Engineer: A tryptophan, flanked by histidine and tyrosine at the tail of the chain, marks this site on a transglycosylase SLT domain-containing protein from Streptosporangiales.

The target sequence is: MPMLRRTNVLLLSATLMTAGGATAAQAQSSRTGATSAGSTTTTAAKAVKRAGKNKAIAKSMVTKRGWTVAQFRCLAKLWTRESGWNHRAANGSSGAYGIPQALPGHKMATKGRDWRTNPRTQIAWGLSYIKQRYGTPCRAWGHFQSHHWY

The starting design, an 80-residue minibinder, is: MAEALRRRSREEKLEVLRFLRRPRGYQRAGIGEGAFYREFRERFNLSEEEISELARYVKRNRRPGESSAAVLERYVRSIL

Predicted complex (target, then binder):
Amino acid sequence: MPMLRRTNVLLLSATLMTAGGATAAQAQSSRTGATSAGSTTTTAAKAVKRAGKNKAIAKSMVTKRGWTVAQFRCLAKLWTRESGWNHRAANGSSGAYGIPQALPGHKMATKGRDWRTNPRTQIAWGLSYIKQRYGTPCRAWGHFQSHHWY
Amino acid sequence: MAEALRRRSREEKLEVLRFLRRPRGYQRAGIGEGAFYREFRERFNLSEEEISELARYVKRNRRPGESSAAVLERYVRSIL
């Protein structure tokens, strides 16, 4: 990271920390921190585990389509920038949704009615889109690097 | 040198400014910048060439800490 690791510390930090005197802020931070740290740590750990599971699903699907591990590495970079591999990522105003940030998200229904919740459905849609429009994940990544969208 | 948006009416440029000022969580975390450009393109009926031009303009003109939307806000204000 920077802060991938969560510098977002920042966030937590921002306000959070400790403005107050050590005792009150610390106690409240401790209590909130115990609940928040438990929640935040558990939530962050769940997010990392789900991103890893989603990447593993995608790697399998990429290789089944005849693409190399190098193509998967390009895909991983691309969808990290689009969604952080969060299959529930929503772009609030646009309707872009999920791991590939399909716009609108309901286009992914062509791969399954469970598109809002199933990462495999979303990945299948995104790989088909990439094949049709770019040919390969590395070409899609190259387009993103040059144009900052895919 | 960007030409995108220059020929839009003043009213549409003001609408672009309102869109650019809306909060977007993904841009602050470095995630979702592509979705921002696709959203912008869809909202204002920009061609792929136009939105790519704006995205390249942002890259060339970004100041430290500045979001893509902030760079584009400066651009649109400059062509009102």
């Amino acid at each position: 990271m920077p802060m991938l690791r969560r510098t977002n510390v920042l966030l937590l930090s921002a306000t959070l920390m400790t403005a107050g005197g050590a005792t009150a802020a610390q106690a409240q931070s401790s209590r909130t921190g115990a609940t928040s740290a438990g929640s935040t740590t558990t939530t962050a750990a769940k997010a990392v585990k789900r991103a890893g599971k989603n990447k593993a699903i995608a790697k399998s699907m990429v290789t089944k389509r005849g693409w190399t591990v190098a193509q998967f590495r390009c895909l991983a970079k691309l969808w990290t920038r689009e969604s952080g591999w969060n299959h529930r990522a929503a772009n609030g105003s646009s309707g872009a949704y999920g791991i590939p940030q399909a716009l609108p998200g309901h286009k992914m229904a062509t791969k399954g009615r469970d598109w809002r919740t199933n990462p495999r459905t979303q990945i299948a849609w995104g790989l088909s889109y990439i094949k049709q429009r770019y040919g390969t994940p590395c070409r899609a990544w190259g387009h993103f690097q040059s144009h900052h969208w895919y | 040198m960007a030409e995108a948006l220059r020929r839009r009416s003043r009213e549409e440029k003001l609408e672009v400014l309102r869109f650019l000022r809306r909060p977007r969580g993904y841009q602050r975390a470095g995630i979702g910048e592509g979705a921002f450009y696709r959203e912008f393109r869809e909202r204002f009926n920009l061609s792929e060439e136009e939105i790519s031009e704006l995205a390249r303009y942002v890259k060339r003109n970004r100041r430290p800490g500045e979001s893509s939307a902030a760079v584009l806000e400066r651009y649109v204000r400059s062509i009102l």

Analyst: Every structure and binding change we discuss is a computed prediction, with no measurement behind it.

Engineer: The binder's loop residue I31 rests against target S83. What does I31K do?

Analyst: It gives a predicted loss, with no reliable placement of the binder. A flexible, charged lysine may sit less well there than a compact hydrophobic side chain.

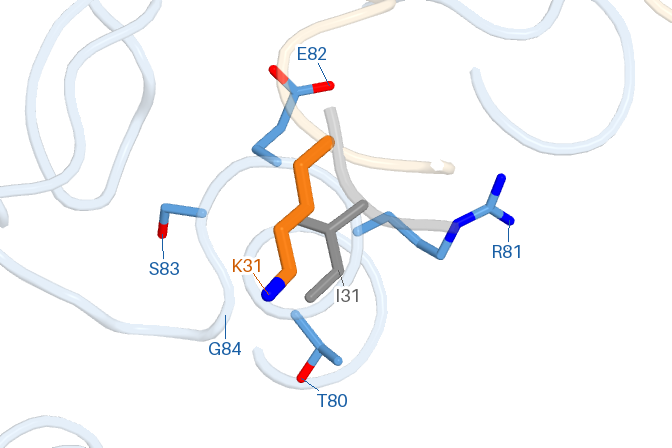
I31K near target R81, E82 and S83, with the old side chain gray, the new one orange and target residues blue. Throughout, dashed lines are the polar contacts of just the one model drawn; the text follows the consensus of the predictions, so the two can differ.

Engineer: What about I31N, A35E and R38N together? I31 meets target S83, and in helix 2, A35 grazes target E82. R38 forms a salt bridge with that glutamate, hydrogen bonds to the target's Q101 backbone and touches its W149.

Analyst: The predicted loss is large, and the pose is uncertain. Removing a positive charge and adding a negative one near target E82 probably hurts, though the mutations aren't separated.

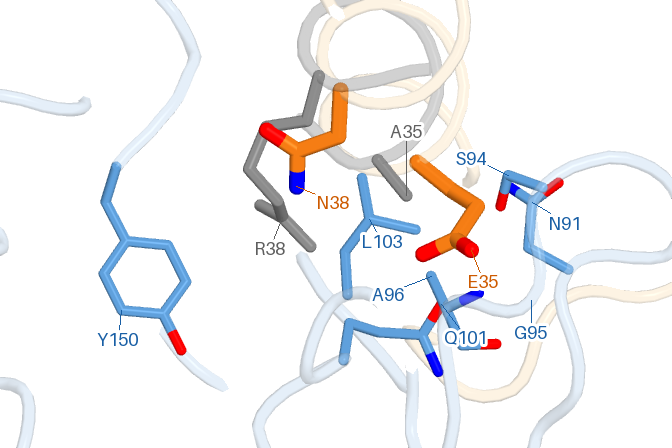
R38N and A35E, overlaid on the earlier pose, near target N91, Q101 and Y150.

Engineer: In helix 3, R56 hydrogen bonds to target H147. How does R56T fare?

Analyst: A loss is predicted. No dependable pose emerges, but threonine may be too short to reach the histidine.

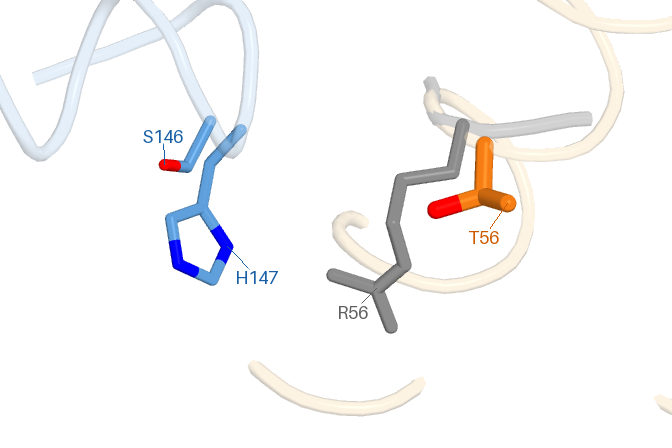
R56T, overlaid on the earlier pose, beside target S146 and H147.

Engineer: G34 in helix 2 lightly contacts target E82, F144, H148 and W149. What happens with G34W?

Analyst: That brings a large predicted loss and no convincing complex. Glycine probably lets the helix lie close to these residues, leaving no room for an indole ring.

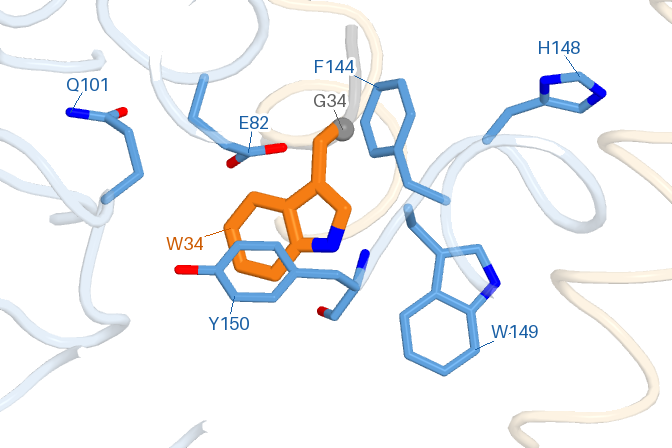
G34W, overlaid on the earlier pose, among target E82, F144, H148 and W149.

Engineer: And E66Q, at a loop position with no lasting target contact?

Analyst: It yields a predicted gain and becomes the baseline for further mutations. Q66 has no steady partner either, though binder R38 now lies against target Y150. The contacts don't clearly explain the gain.

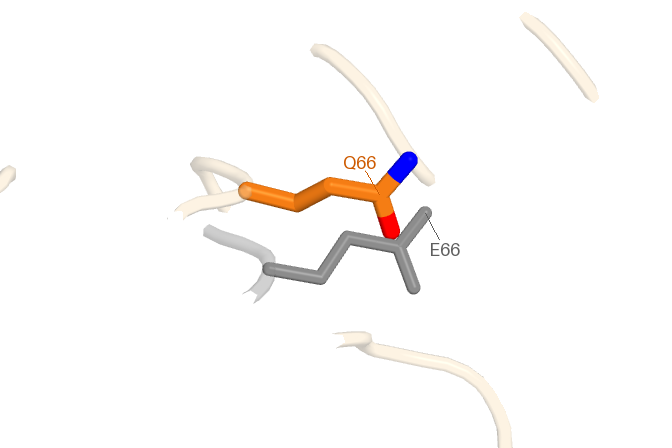
E66Q, with no target residue close enough to draw.

Engineer: Loop residue G32 makes a backbone-to-backbone hydrogen bond with target R81. What does G32N do?

Analyst: It produces a large predicted loss, leaving the pose unresolved. The bond needs no side chain, but it may rely on a loop shape that glycine adopts most easily.

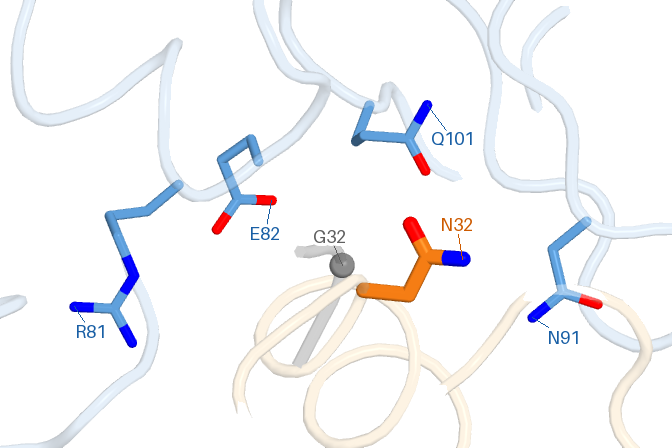
G32N, overlaid on the earlier pose, near target R81, E82 and Q101.

Engineer: In this baseline, R56 only brushes target S146, H147 and H148. How about R56K?

Analyst: The result is a predicted loss, without a trustworthy pose. Lysine keeps the charge, so arginine's reach or hydrogen bonding may be what both lysine and threonine lack.

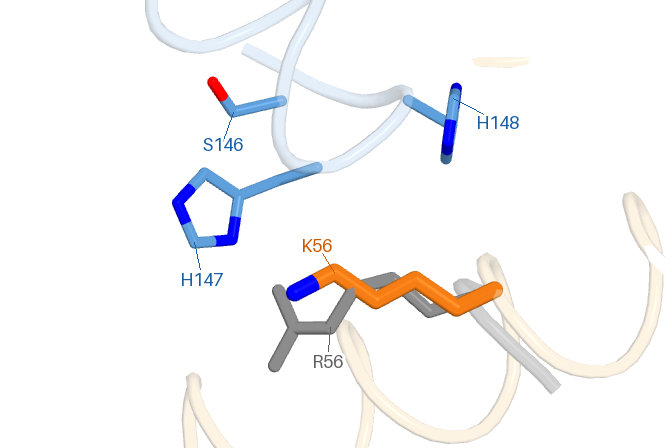
R56K beside target S146, H147 and H148.

Engineer: Take G32K, R56N and P64I. G32 bonds to target R81, R56 skims target H147, and P64, in a loop, has no regular partner.

Analyst: Together they give a large predicted loss and no settled placement. Positions 32 and 56 are each sensitive alone, so either or both could contribute.

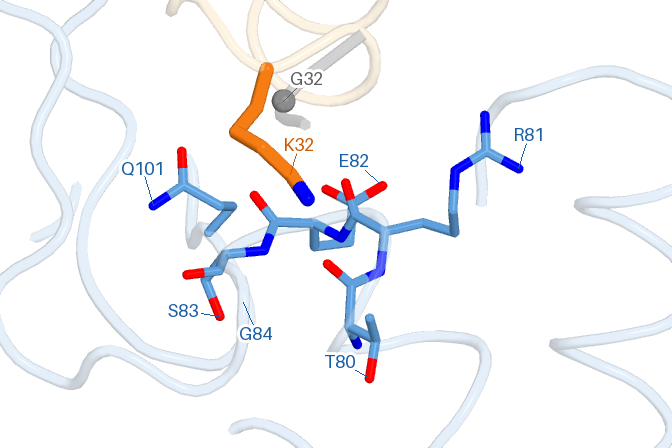
G32K, overlaid on the earlier pose, near target R81, E82 and S83.

Engineer: What about R38Q alone? The arginine engages the target's E82, Q101 backbone and Y150.

Analyst: A large loss is predicted, and the new contacts are uncertain. Glutamine can hydrogen bond but is shorter and neutral, which suggests the salt bridge to target E82 matters.

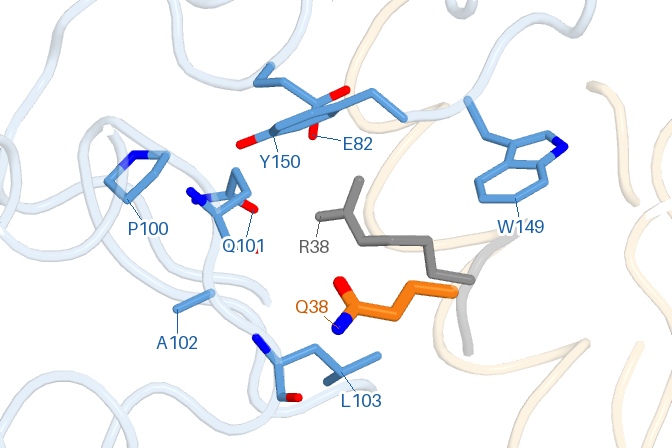
R38Q, overlaid on the earlier pose, near target E82, Q101 and Y150.

Engineer: Another variant combines R22N, A35W and S52H. Loop residue R22 grazes target S93, A35 lies near target A96 and Q101, and S52 in helix 3 hydrogen bonds to target H147 and W149.

Analyst: It shows a large predicted loss, with no clear pose. Rings replacing two small interface residues could crowd the surface, but no single mutation can be blamed.

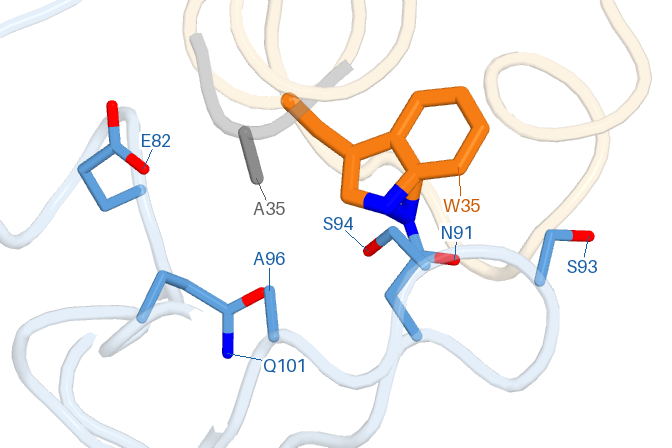
A35W among target E82, N91, A96 and Q101.

Engineer: How does G34I fare, where glycine just reaches target E82, F144, H148 and W149?

Analyst: The predicted loss is large, and the binder finds no reliable position. Isoleucine and tryptophan both fit the idea that space here is tight.

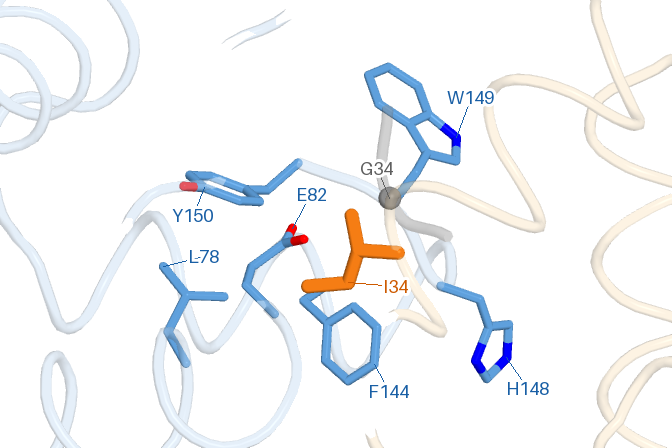
G34I among target E82, F144, H148 and W149.

Engineer: And R24L, G34E and R38D? Loop residue R24 brushes target S93, G34 sits by target E82, and R38 pairs with that glutamate.

Analyst: This is another large predicted loss with an undetermined pose. Both new carboxylates could repel target E82, and crowding at binder position 34 may add to it.

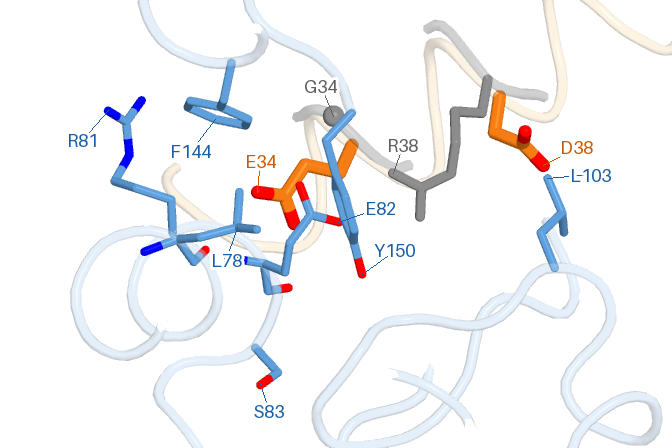
R38D and G34E, overlaid on the earlier pose, near target E82, F144 and Y150.

Engineer: What does G32Y do, given the glycine's backbone bond to target R81?

Analyst: It comes out as a predicted loss, milder than with asparagine. Y32 keeps that bond, adds one to the target's E82 backbone and touches its A89 and Q101. Binder R22 bonds to the backbone of target S93, while binder R41 nears the like-charged target R133. The added contacts may partly offset giving up glycine's flexibility.

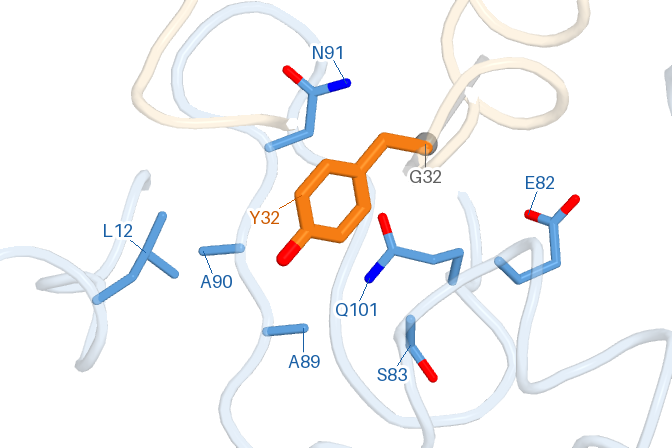
G32Y near target E82, A89 and Q101.

Engineer: Consider R24N, R38D and E48R. R24 skims target S93 and R38 pairs with target E82. E48, in helix 3, forms a salt bridge with target R133 and leans on target W149.

Analyst: The prediction is a large loss, with no dependable complex. Two charge reversals plausibly turn attractions into repulsions, though their shares are unknown.

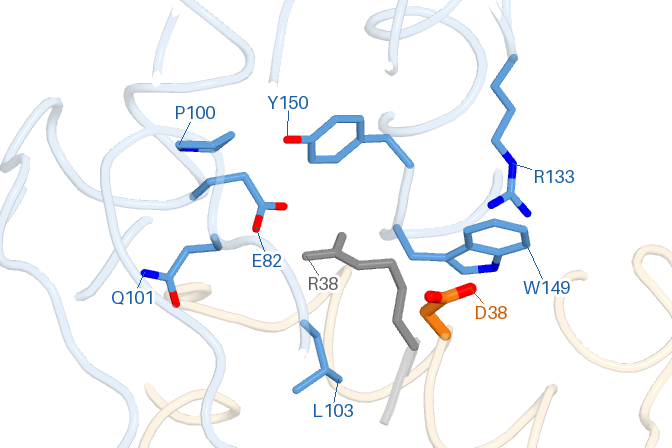
R38D near target E82, Q101, W149 and Y150.

Engineer: What of E33K, R38Q and S52T? E33 in helix 2 grazes target H148, R38 bridges to target E82, and S52 bonds to target H147 and W149.

Analyst: They bring a large predicted loss and an uncertain pose. R38Q does that alone, so we learn little about the other two.

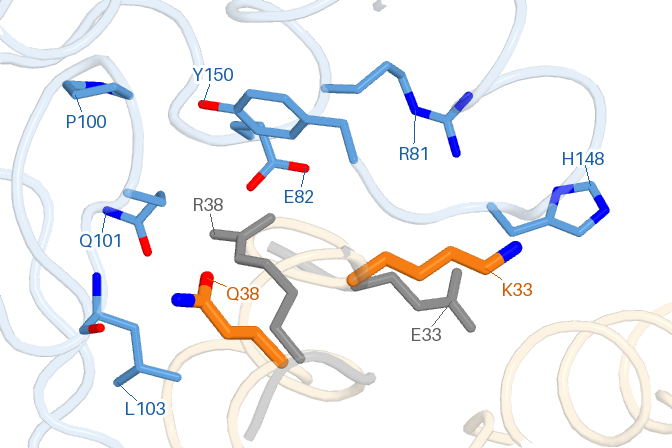
R38Q and E33K, overlaid on the earlier pose, near target R81, E82 and H148.

Engineer: How about Y26V, G34N and I51K? Loop residue Y26 hydrogen bonds to target N91, G34 lies by target F144, and I51 in helix 3 rests on target W149.

Analyst: A large loss is predicted, without a credible placement. Removing the tyrosine's contact, crowding position 34 and putting a charge in place of hydrophobic packing are all possible causes.

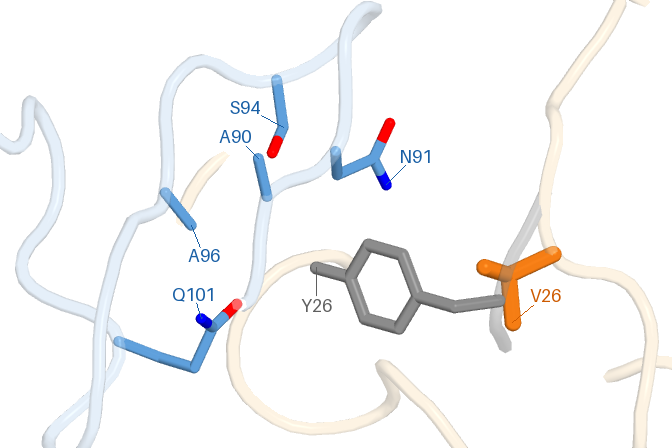
Y26V, overlaid on the earlier pose, near target A90 and N91.

Engineer: And E39A, E42D and E48D? In helix 2, E39 touches target S94 and E42 brushes target L103. E48 engages target R133 and W149.

Analyst: This variant gives a large predicted gain and becomes the baseline, with E66Q retained. All three positions keep their contacts, including the salt bridge, so those don't explain it. Less negative charge or shorter side chains might suit the surface, but no mutation earns individual credit.

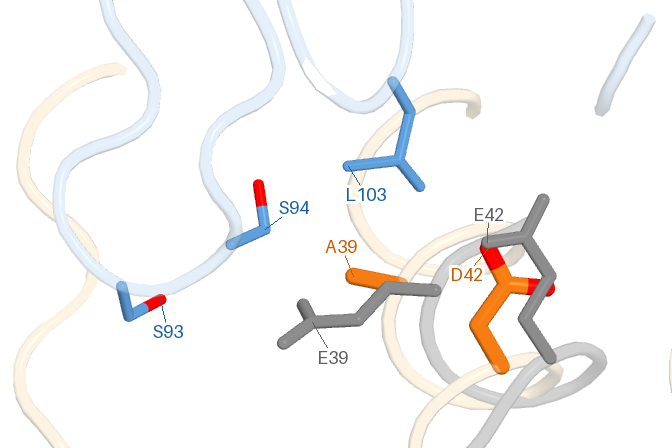
E39A and E42D near target S93, S94 and L103.

Engineer: F19, in helix 1, has no persistent contact with the target. What does F19E do?

Analyst: It gives a predicted gain and joins the baseline. E19 makes no steady contact either, so the effect may be indirect.

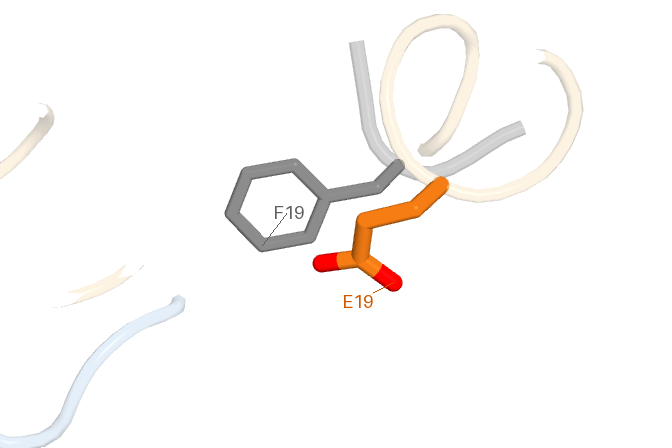
F19E, with no target residue close enough to draw.

Engineer: R41 in helix 2 sits near another positive charge, target R133. What happens with R41W?

Analyst: The predicted loss is large, and the pose is unresolved. The contacts don't account for that, since a possible repulsion is removed. Tryptophan may be too bulky, or the arginine may support the binder's own fold.

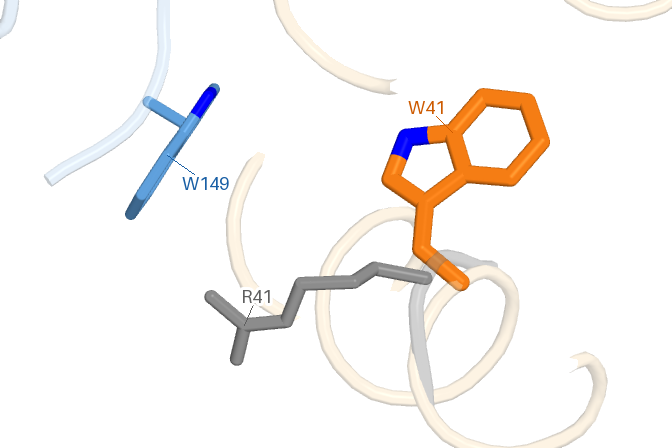
R41W, overlaid on the earlier pose, beside target W149.

Engineer: Which design comes out best overall?

Analyst: The one carrying F19E, E39A, E42D, E48D and E66Q. It shows a large predicted gain over the start, and its interface is modelled with confidence.

Its sequence is: MAEALRRRSREEKLEVLRELRRPRGYQRAGIGEGAFYRAFRDRFNLSDEEISELARYVKRNRRPGQSSAAVLERYVRSIL

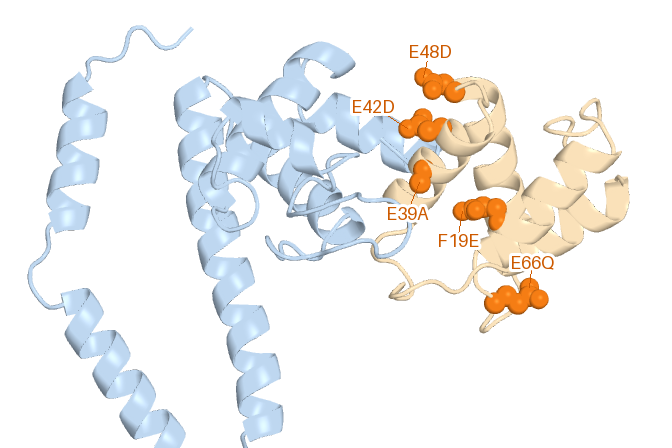
The whole final complex, with the target pale blue, the binder pale orange and side chains that differ from the start as orange spheres.

Engineer: So what does this target want from a binder?

Analyst: The predictions favor arginine at binder position 38, pairing with target E82 and bonding to the backbones of target Q101 and Y150. They favor glycine at 32, for the loop running along target R81, and at 34, where space appears tight. Isoleucine at 31 and arginine at 41 and 56 also outperform the replacements tried.

Around target W149, the model places the binder's aromatic Y37, hydrophobic I51 and small, hydrogen-bonding S52, with acidic D48 bridging to target R133. Those roles rest on contacts and, except for Y37, on combined mutations. Alanine at 39 and aspartate at 42 and 48 are favored as a set, while E19 and Q66 help for unclear reasons.

The predictions argue against adding side chains at the two glycines, removing the positive charge facing target E82, and putting large rings on the contact face of helix 2.